# Design review: a minibinder against an ABM domain-containing protein

The target was an ABM domain-containing protein from an Actinomycetes bacterium.

Target sequence: MESFYLIATIKPRHDKVVEAKEALRTLVAATKAEPGCEVYDLVFGTGGFEGAGSMDAGDWLMIERWASRVAWDAHMESAHVKHLSSIQKDFLREPSQLRFYTVN

Starting binder sequence: SEEDEAARENARLVRIIYKLYDEIAASGSEEAKEMVKPYFYQALNHISFLPPEDAKAEFERIKATVKEVLSN

A model of the two together, with the target as the first chain:
């Protein structure tokens, strides 16, 4: 598989929003420097515009695009992902849910 | 608290899983690394959120699966 998108649903603990943002900003900064990372954006719901969107609240997304499976594997083995994996229970209430997408 | 201690124990298991994976990557074949990768990725995503008993059981399942996969 060549390039692909990955969308991760991220569920911060309600009492740890600041801590979650800090940890995830650190992850984002390190990840954007990786070879083959094309998109890595932490995004938050806005409630839509003029009724054109959903009023869903709470969950955050990491919008990712990777140039290759090799690049993403290297990301998963990186020191910054290893560190996040070891501390994420402190500020997330659930495992992140990953959805993978190809472009045809 | 019990939640805090459980979180620390699960974080310890995550670090041990990464160490095990690094050891396989350093001394194993590329094929062995690829065969075990899905088990490590799944565990790393969810093991820190499990109750301690379930986290230990999941960790033992990963070890057994890796042993079986590498023995063939």

All structures and effects on binding here were computed, not measured, and reflect how a structure prediction model judged the interface.

## Step 1: Tyr18

Tyr18 to Ile replaced a ring on the binder's first helix that lay against target Lys82 and hydrogen-bonded to the Met76 backbone. Predicted affinity increased, and this became the working design. Ile18 kept the Lys82 contact without the hydrogen bond, while binder Leu44 came to rest against target Ser85. The smaller side chain may have let the helices settle closer.

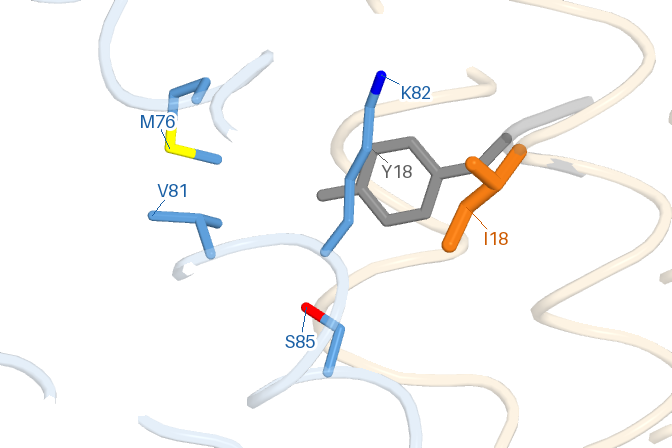
Tyr18 to Ile, with the old side chain gray, the new one orange and target Met76, Val81, Lys82 and Ser85 blue. Here and below, any dashes link polar atoms that lie close in one sampled model; some don't hold up in repeat predictions, and the text doesn't count them.

## Step 2: Asp22

Binder Asp22 to Gln neutralized a residue that formed a salt bridge with target Lys82. The variant underperformed in silico and was dropped. It could not be placed reliably on the target, but losing the charge pair was a plausible cause.

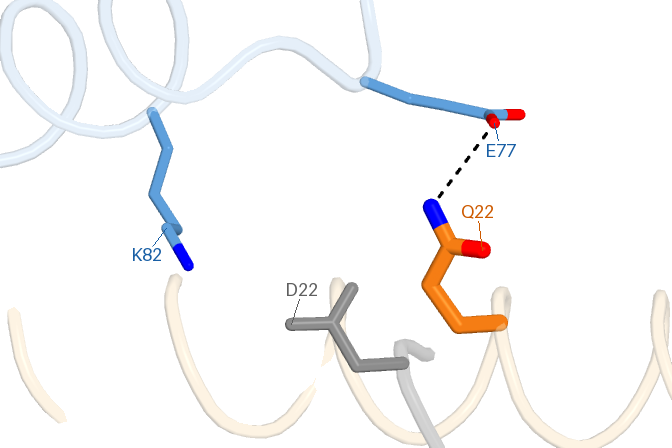
Asp22 to Gln beside target Glu77 and Lys82.

## Step 3: Ala11, Lys33, Tyr41, Asn45

The binder received Ala11 to Asn, Lys33 to Ile, Tyr41 to Phe and Asn45 to Glu. Ala11 had grazed target Ser86, Lys33 had paired with Glu77, and Asn45 had hydrogen-bonded to the Ser96 backbone. Tyr41 had rested on target Trp72 and Met76 while hydrogen-bonding to Asp73.

This variant was expected to be a far weaker binder and was discarded. No dependable pose emerged. Removing both a positive charge and a hydroxyl opposite the target's acidic residues may have contributed.

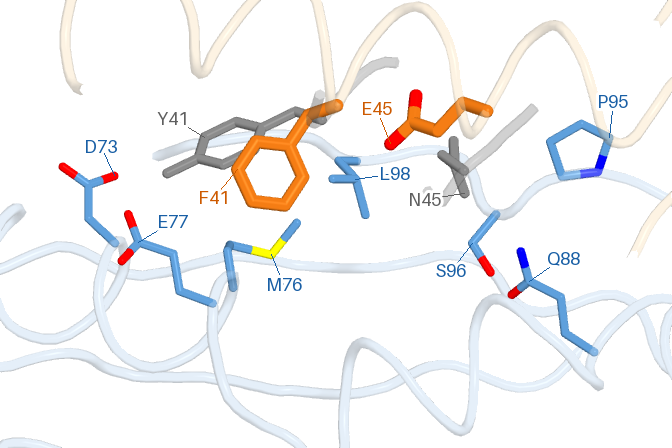
Tyr41 to Phe and Asn45 to Glu, overlaid on the earlier pose near target Asp73, Met76 and Ser96.

## Step 4: Lys19, Lys33, Lys37, Glu58

This step combined binder Lys19 to Ala, Lys33 to Arg, Lys37 to Arg and Glu58 to Phe. On the second helix, Lys33 and Lys37 had formed salt bridges with target Glu77 and Asp73, respectively. The other two had no steady contact.

The combination was superior by the score and was carried forward. Both bridges persisted, Arg37 also reached Glu77, and binder Ser48 gained a hydrogen bond to the target's Ser85 backbone. Arginine's broad charged group may have suited the neighboring carboxylates, although no substitution was tested alone.

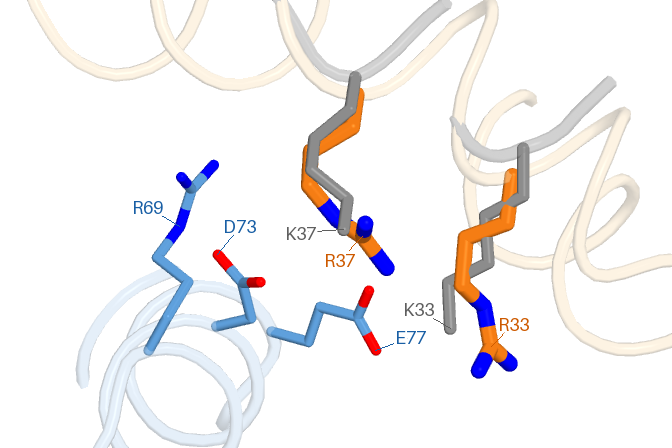
Lys37 to Arg and Lys33 to Arg with target Arg69, Asp73 and Glu77.

## Step 5: Tyr41, Leu44

Binder Tyr41 to Phe was paired with Leu44 to Val. Tyr41 had touched target Trp72, Asp73 and Met76, while Leu44 lay against Ser85 and hydrogen-bonded through its backbone to Ser85 and Gln88.

Predicted affinity decreased sharply, so neither was kept. The packing and the Gln88 bond survived, but the bonds to Asp73 and Ser85 disappeared. Those polar contacts probably mattered, though their shares could not be separated.

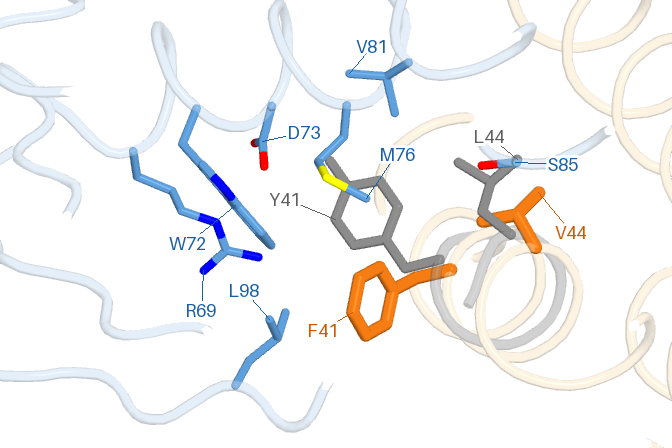
Tyr41 to Phe and Leu44 to Val near target Trp72, Asp73, Met76 and Ser85.

## Step 6: Ala7, Leu44

Ala7 to Leu changed a binder residue with no steady partner, and Leu44 to Pro changed one engaging target Ser85 and Gln88. The pair was far inferior by the score and was set aside. Its placement was uncertain, but proline lacks a backbone amide hydrogen and may have distorted the second helix.

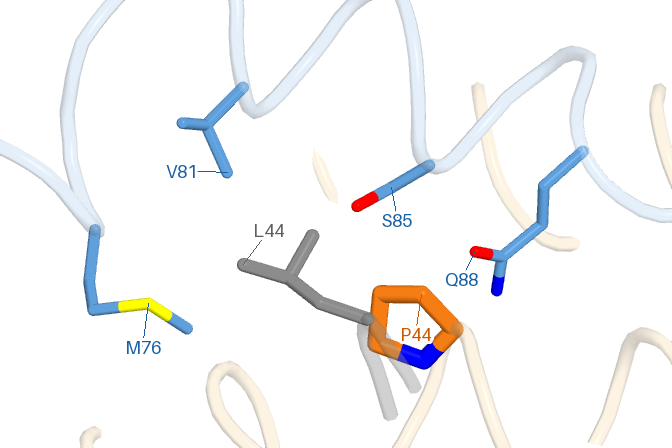
Leu44 to Pro among target Met76, Val81, Ser85 and Gln88.

## Step 7: Ile16, Tyr41

Binder Ile16 to Glu accompanied Tyr41 to Asn. Only Tyr41 had consistently touched the target, at Trp72, Asp73 and Met76. The variant underperformed heavily in silico, leaving the working design unchanged. The model found no convincing pose. Asparagine was probably too short to cover that patch, and a charge at position 16 may have disturbed the binder itself.

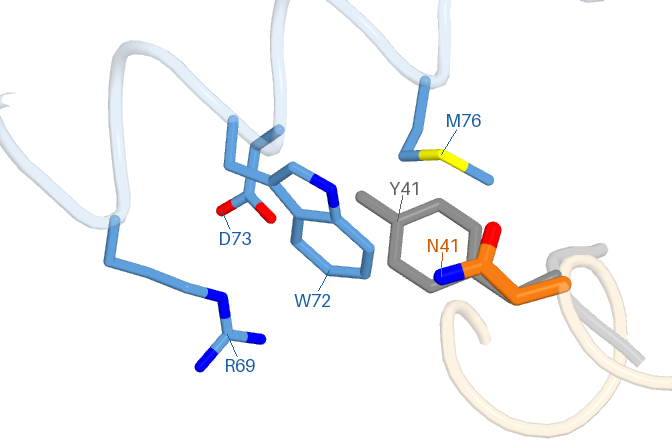
Tyr41 to Asn with target Arg69, Trp72, Asp73 and Met76.

## Step 8: Val14, Arg37, Phe40, Tyr41

The binder substitutions were Val14 to Ile, Arg37 to Leu, Phe40 to Lys and Tyr41 to Met. Val14 had brushed target Ser85 and Ser86, Arg37 had bridged Asp73 and Glu77, Phe40 had leaned on Glu77, and Tyr41 had occupied the Trp72 patch.

Predicted affinity decreased greatly, and the set was rejected. New contacts could not be assigned, but losing two aromatic rings and the arginine plausibly undermined this end of the interface.

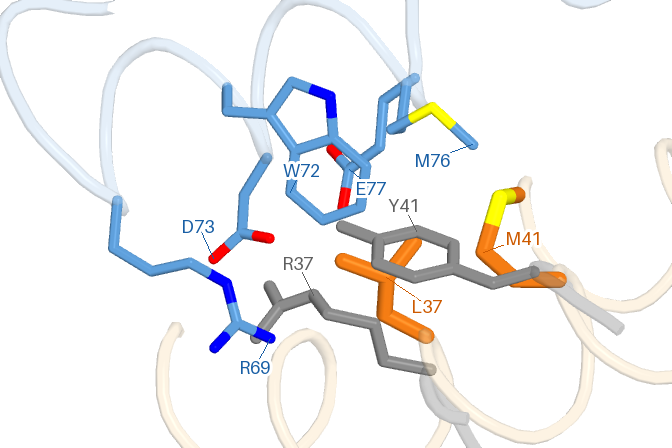
Tyr41 to Met and Arg37 to Leu, overlaid on the earlier pose beside target Trp72, Asp73, Met76 and Glu77.

## Step 9: Arg15, Arg33, Arg37, Phe49

Next came binder Arg15 to Gln, Arg33 to Met, Arg37 to Gly and Phe49 to His. Arg15 had no steady partner, whereas the other arginines served target Asp73 and Glu77. Phe49 had nestled against target Gln88, Lys89 and the Leu92 to Pro95 loop.

Expected to be a much weaker binder, the variant was not retained. It lacked a reliable pose. Lost salt bridges, a helix-loosening glycine and a smaller, more polar ring could each have contributed.

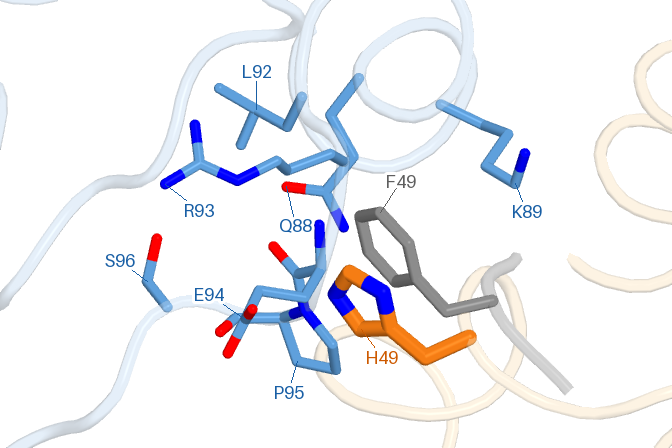
Phe49 to His, overlaid on the earlier pose near target Gln88, Lys89 and Leu92 through Ser96.

## Step 10: Ala7, Arg33, His46, Phe49

The binder took Ala7 to Glu, Arg33 to Asn, His46 to Gly and Phe49 to Ala. Ala7 had no lasting contact, Arg33 had paired with target Glu77, His46 had touched Pro95, and Phe49 had covered the loop.

By the score, the result was far inferior, and the working design stood. Its position was unresolved. Glycine and alanine would offer the loop little surface, which probably compounded the loss of the salt bridge.

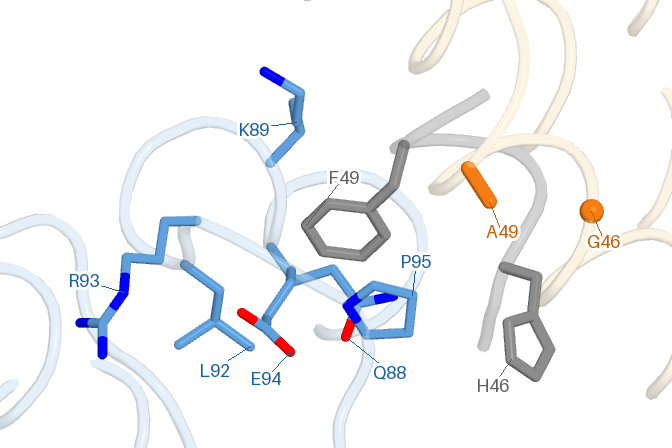
Phe49 to Ala and His46 to Gly, overlaid on the earlier pose by target Gln88, Lys89 and Leu92 through Pro95.

## Step 11: Val14, Arg15, Ile18, Tyr41

Binder Val14 to Ser, Arg15 to Met, Ile18 to Val and Tyr41 to Leu were made together. Val14 had skimmed target Ser85 and Ser86, Arg15 had no regular partner, Ile18 had touched Lys82, and Tyr41 had engaged Trp72, Asp73 and Met76.

The variant greatly underperformed in silico and was dropped. Val18 and Leu41 preserved their packing, but Ser14 lost contact, and the hydrogen bonds from positions 41 and 48 vanished. Binder Arg37 also approached target Arg69. The missing Asp73 bond and this repulsion were plausible causes.

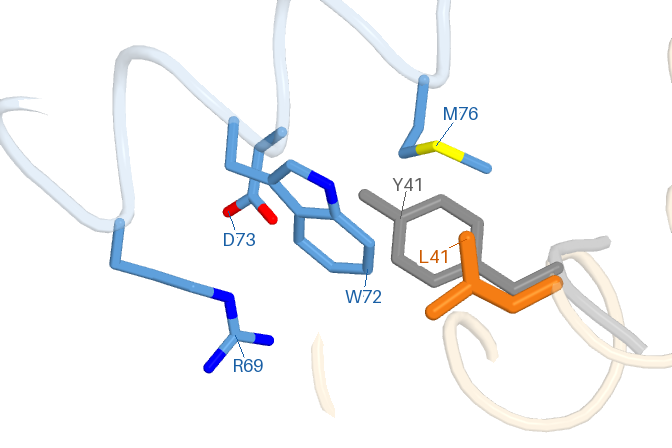
Tyr41 to Leu beside target Arg69, Trp72, Asp73 and Met76.

## Step 12: His46, Ser48

His46 to Glu altered the binder residue resting on target Pro95, and Ser48 to Ala removed the hydroxyl bonded to the Ser85 backbone. Predicted affinity decreased steeply, and the pair was not adopted. Without a trustworthy pose, the contacts could not show whether the new charge, the loss of serine or their combination was responsible.

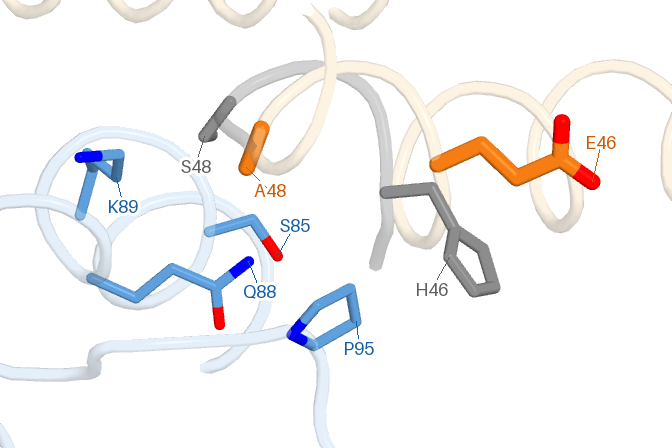
His46 to Glu and Ser48 to Ala, overlaid on the earlier pose with target Ser85, Gln88, Lys89 and Pro95.

## Step 13: Phe40, Tyr41

Phe40 to Asn and Tyr41 to Gln replaced adjacent binder rings, the first against target Glu77 and the second against Trp72, Asp73 and Met76. The variant was expected to be a far weaker binder and went no further. It had no clear placement. Amides can hydrogen-bond, but probably could not replace the rings' broad packing surfaces.

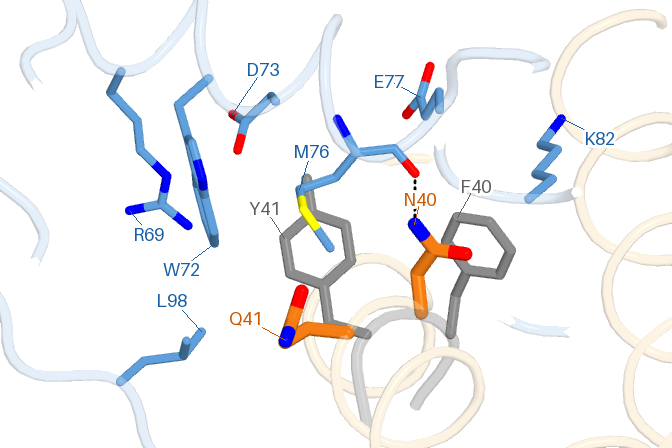
Tyr41 to Gln and Phe40 to Asn near target Trp72, Asp73, Met76 and Glu77.

## Step 14: Tyr21, Arg33, Arg37, Leu44

This step joined binder Tyr21 to Phe, Arg33 to Thr, Arg37 to Asn and Leu44 to Val. Tyr21 had hydrogen-bonded to target Glu77, both arginines had paired with it, and Arg37 had also reached Asp73. Leu44 had contacted Ser85 and Gln88.

Far inferior by the score, the set was discarded. No pose was dependable. Stripping Glu77 of its polar partners was a likely cause, although Val44 had also featured in the decline at step 5.

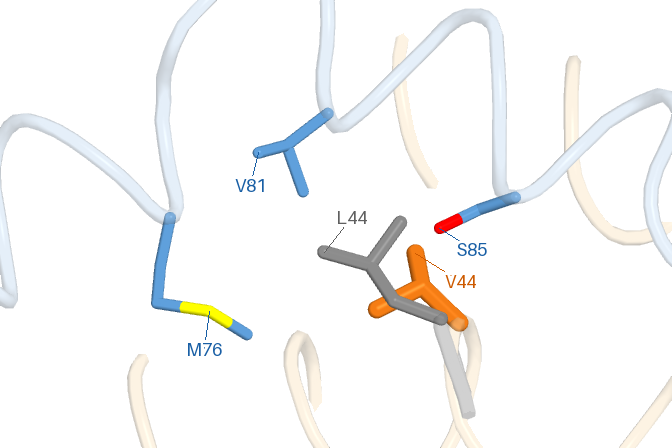
Leu44 to Val, overlaid on the earlier pose beside target Met76, Val81 and Ser85.

## Step 15: Ala7, Ala11, Leu44, Phe49

The binder received Ala7 to Thr, Ala11 to Tyr, Leu44 to Ile and Phe49 to Tyr. Of the alanines, only Ala11 had grazed the target, at Ser86. Leu44 had met Ser85 and Gln88, and Phe49 the loop.

Predicted affinity was essentially unchanged, so the working design stayed. Thr7 hydrogen-bonded to target Lys89, Tyr11 bonded to Ile87, Lys89 and Asp90, Ile44 reached Met76, and Tyr49 bonded to the Leu92 and Glu94 backbones. Binder Ser48 lost its bond. The contacts did not explain why this broader interface brought no gain.

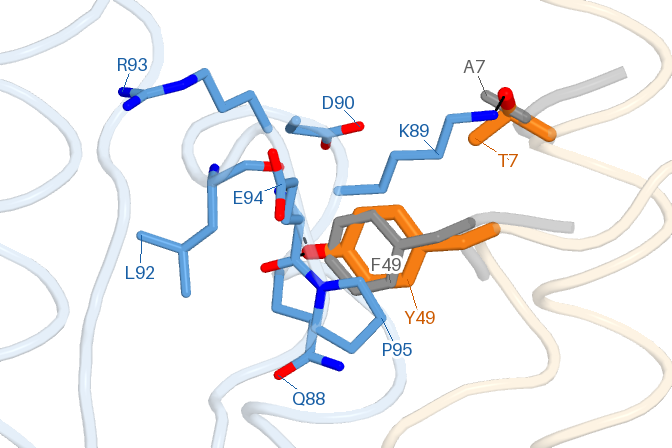
Phe49 to Tyr and Ala7 to Thr with target Lys89, Asp90, Leu92 and Glu94.

## Step 16: His46, Ile47

Binder His46 to Glu was paired with Ile47 to Leu. His46 had rested on target Pro95, while Ile47 had no steady contact.

The variant outperformed the working design in silico and replaced it. Glu46 still touched Pro95, Leu47 found no partner, and binder Ser48 lost its hydrogen bond, so the contacts left the gain unexplained. Since glutamate was tolerated here, Ala48 became the likelier problem in step 12, probably for reasons beyond that bond.

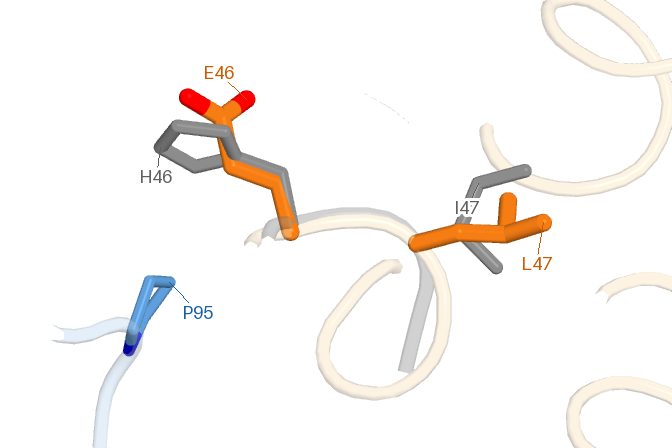
His46 to Glu and Ile47 to Leu with target Pro95.

## The resulting design

The best design came from step 16 and was expected to be a far stronger binder than the starting sequence. It carried Tyr18 to Ile, Lys19 to Ala, Lys33 to Arg, Lys37 to Arg, His46 to Glu, Ile47 to Leu and Glu58 to Phe. In its confidently modelled interface, Arg37 lay against target Asp73, though without its earlier salt bridges.

Final binder sequence: SEEDEAARENARLVRIIIALYDEIAASGSEEAREMVRPYFYQALNELSFLPPEDAKAFFERIKATVKEVLSN

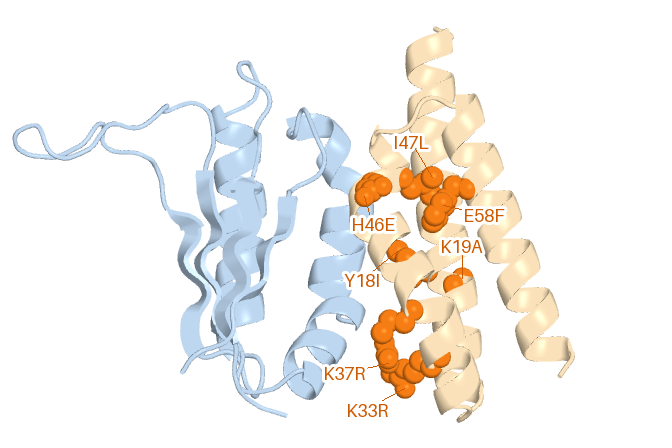
The final complex, with the target pale blue, the binder pale orange and side chains differing from the start as orange spheres.

## What the predictions favored

Around target Asp73 and Glu77, the predictions favored positive side chains and hydrogen-bond donors, supplied by binder Arg33, Arg37 and Tyr21. Target Lys82 was best served by an acid at binder position 22 and a compact hydrophobic residue at 18, the only preferences tested by single substitutions.

Two binder rings appeared to anchor the interface. Tyr41 combined packing against target Trp72 and Met76 with a bond to Asp73, and every variant replacing it fared far worse, always alongside other substitutions. Position 49 favored a large aromatic against the target's Leu92 to Pro95 loop, either Phe or, in one combination, Tyr. Between them, binder Leu44 and Asn45 engaged target Ser85, Gln88 and Ser96, with Ile tolerated at 44 and either His or Glu at 46.

The predictions argued against neutralizing the binder's charge pairs, replacing Phe40 or Tyr41, shrinking Phe49, and placing Val or Pro at 44 or Ala at 48.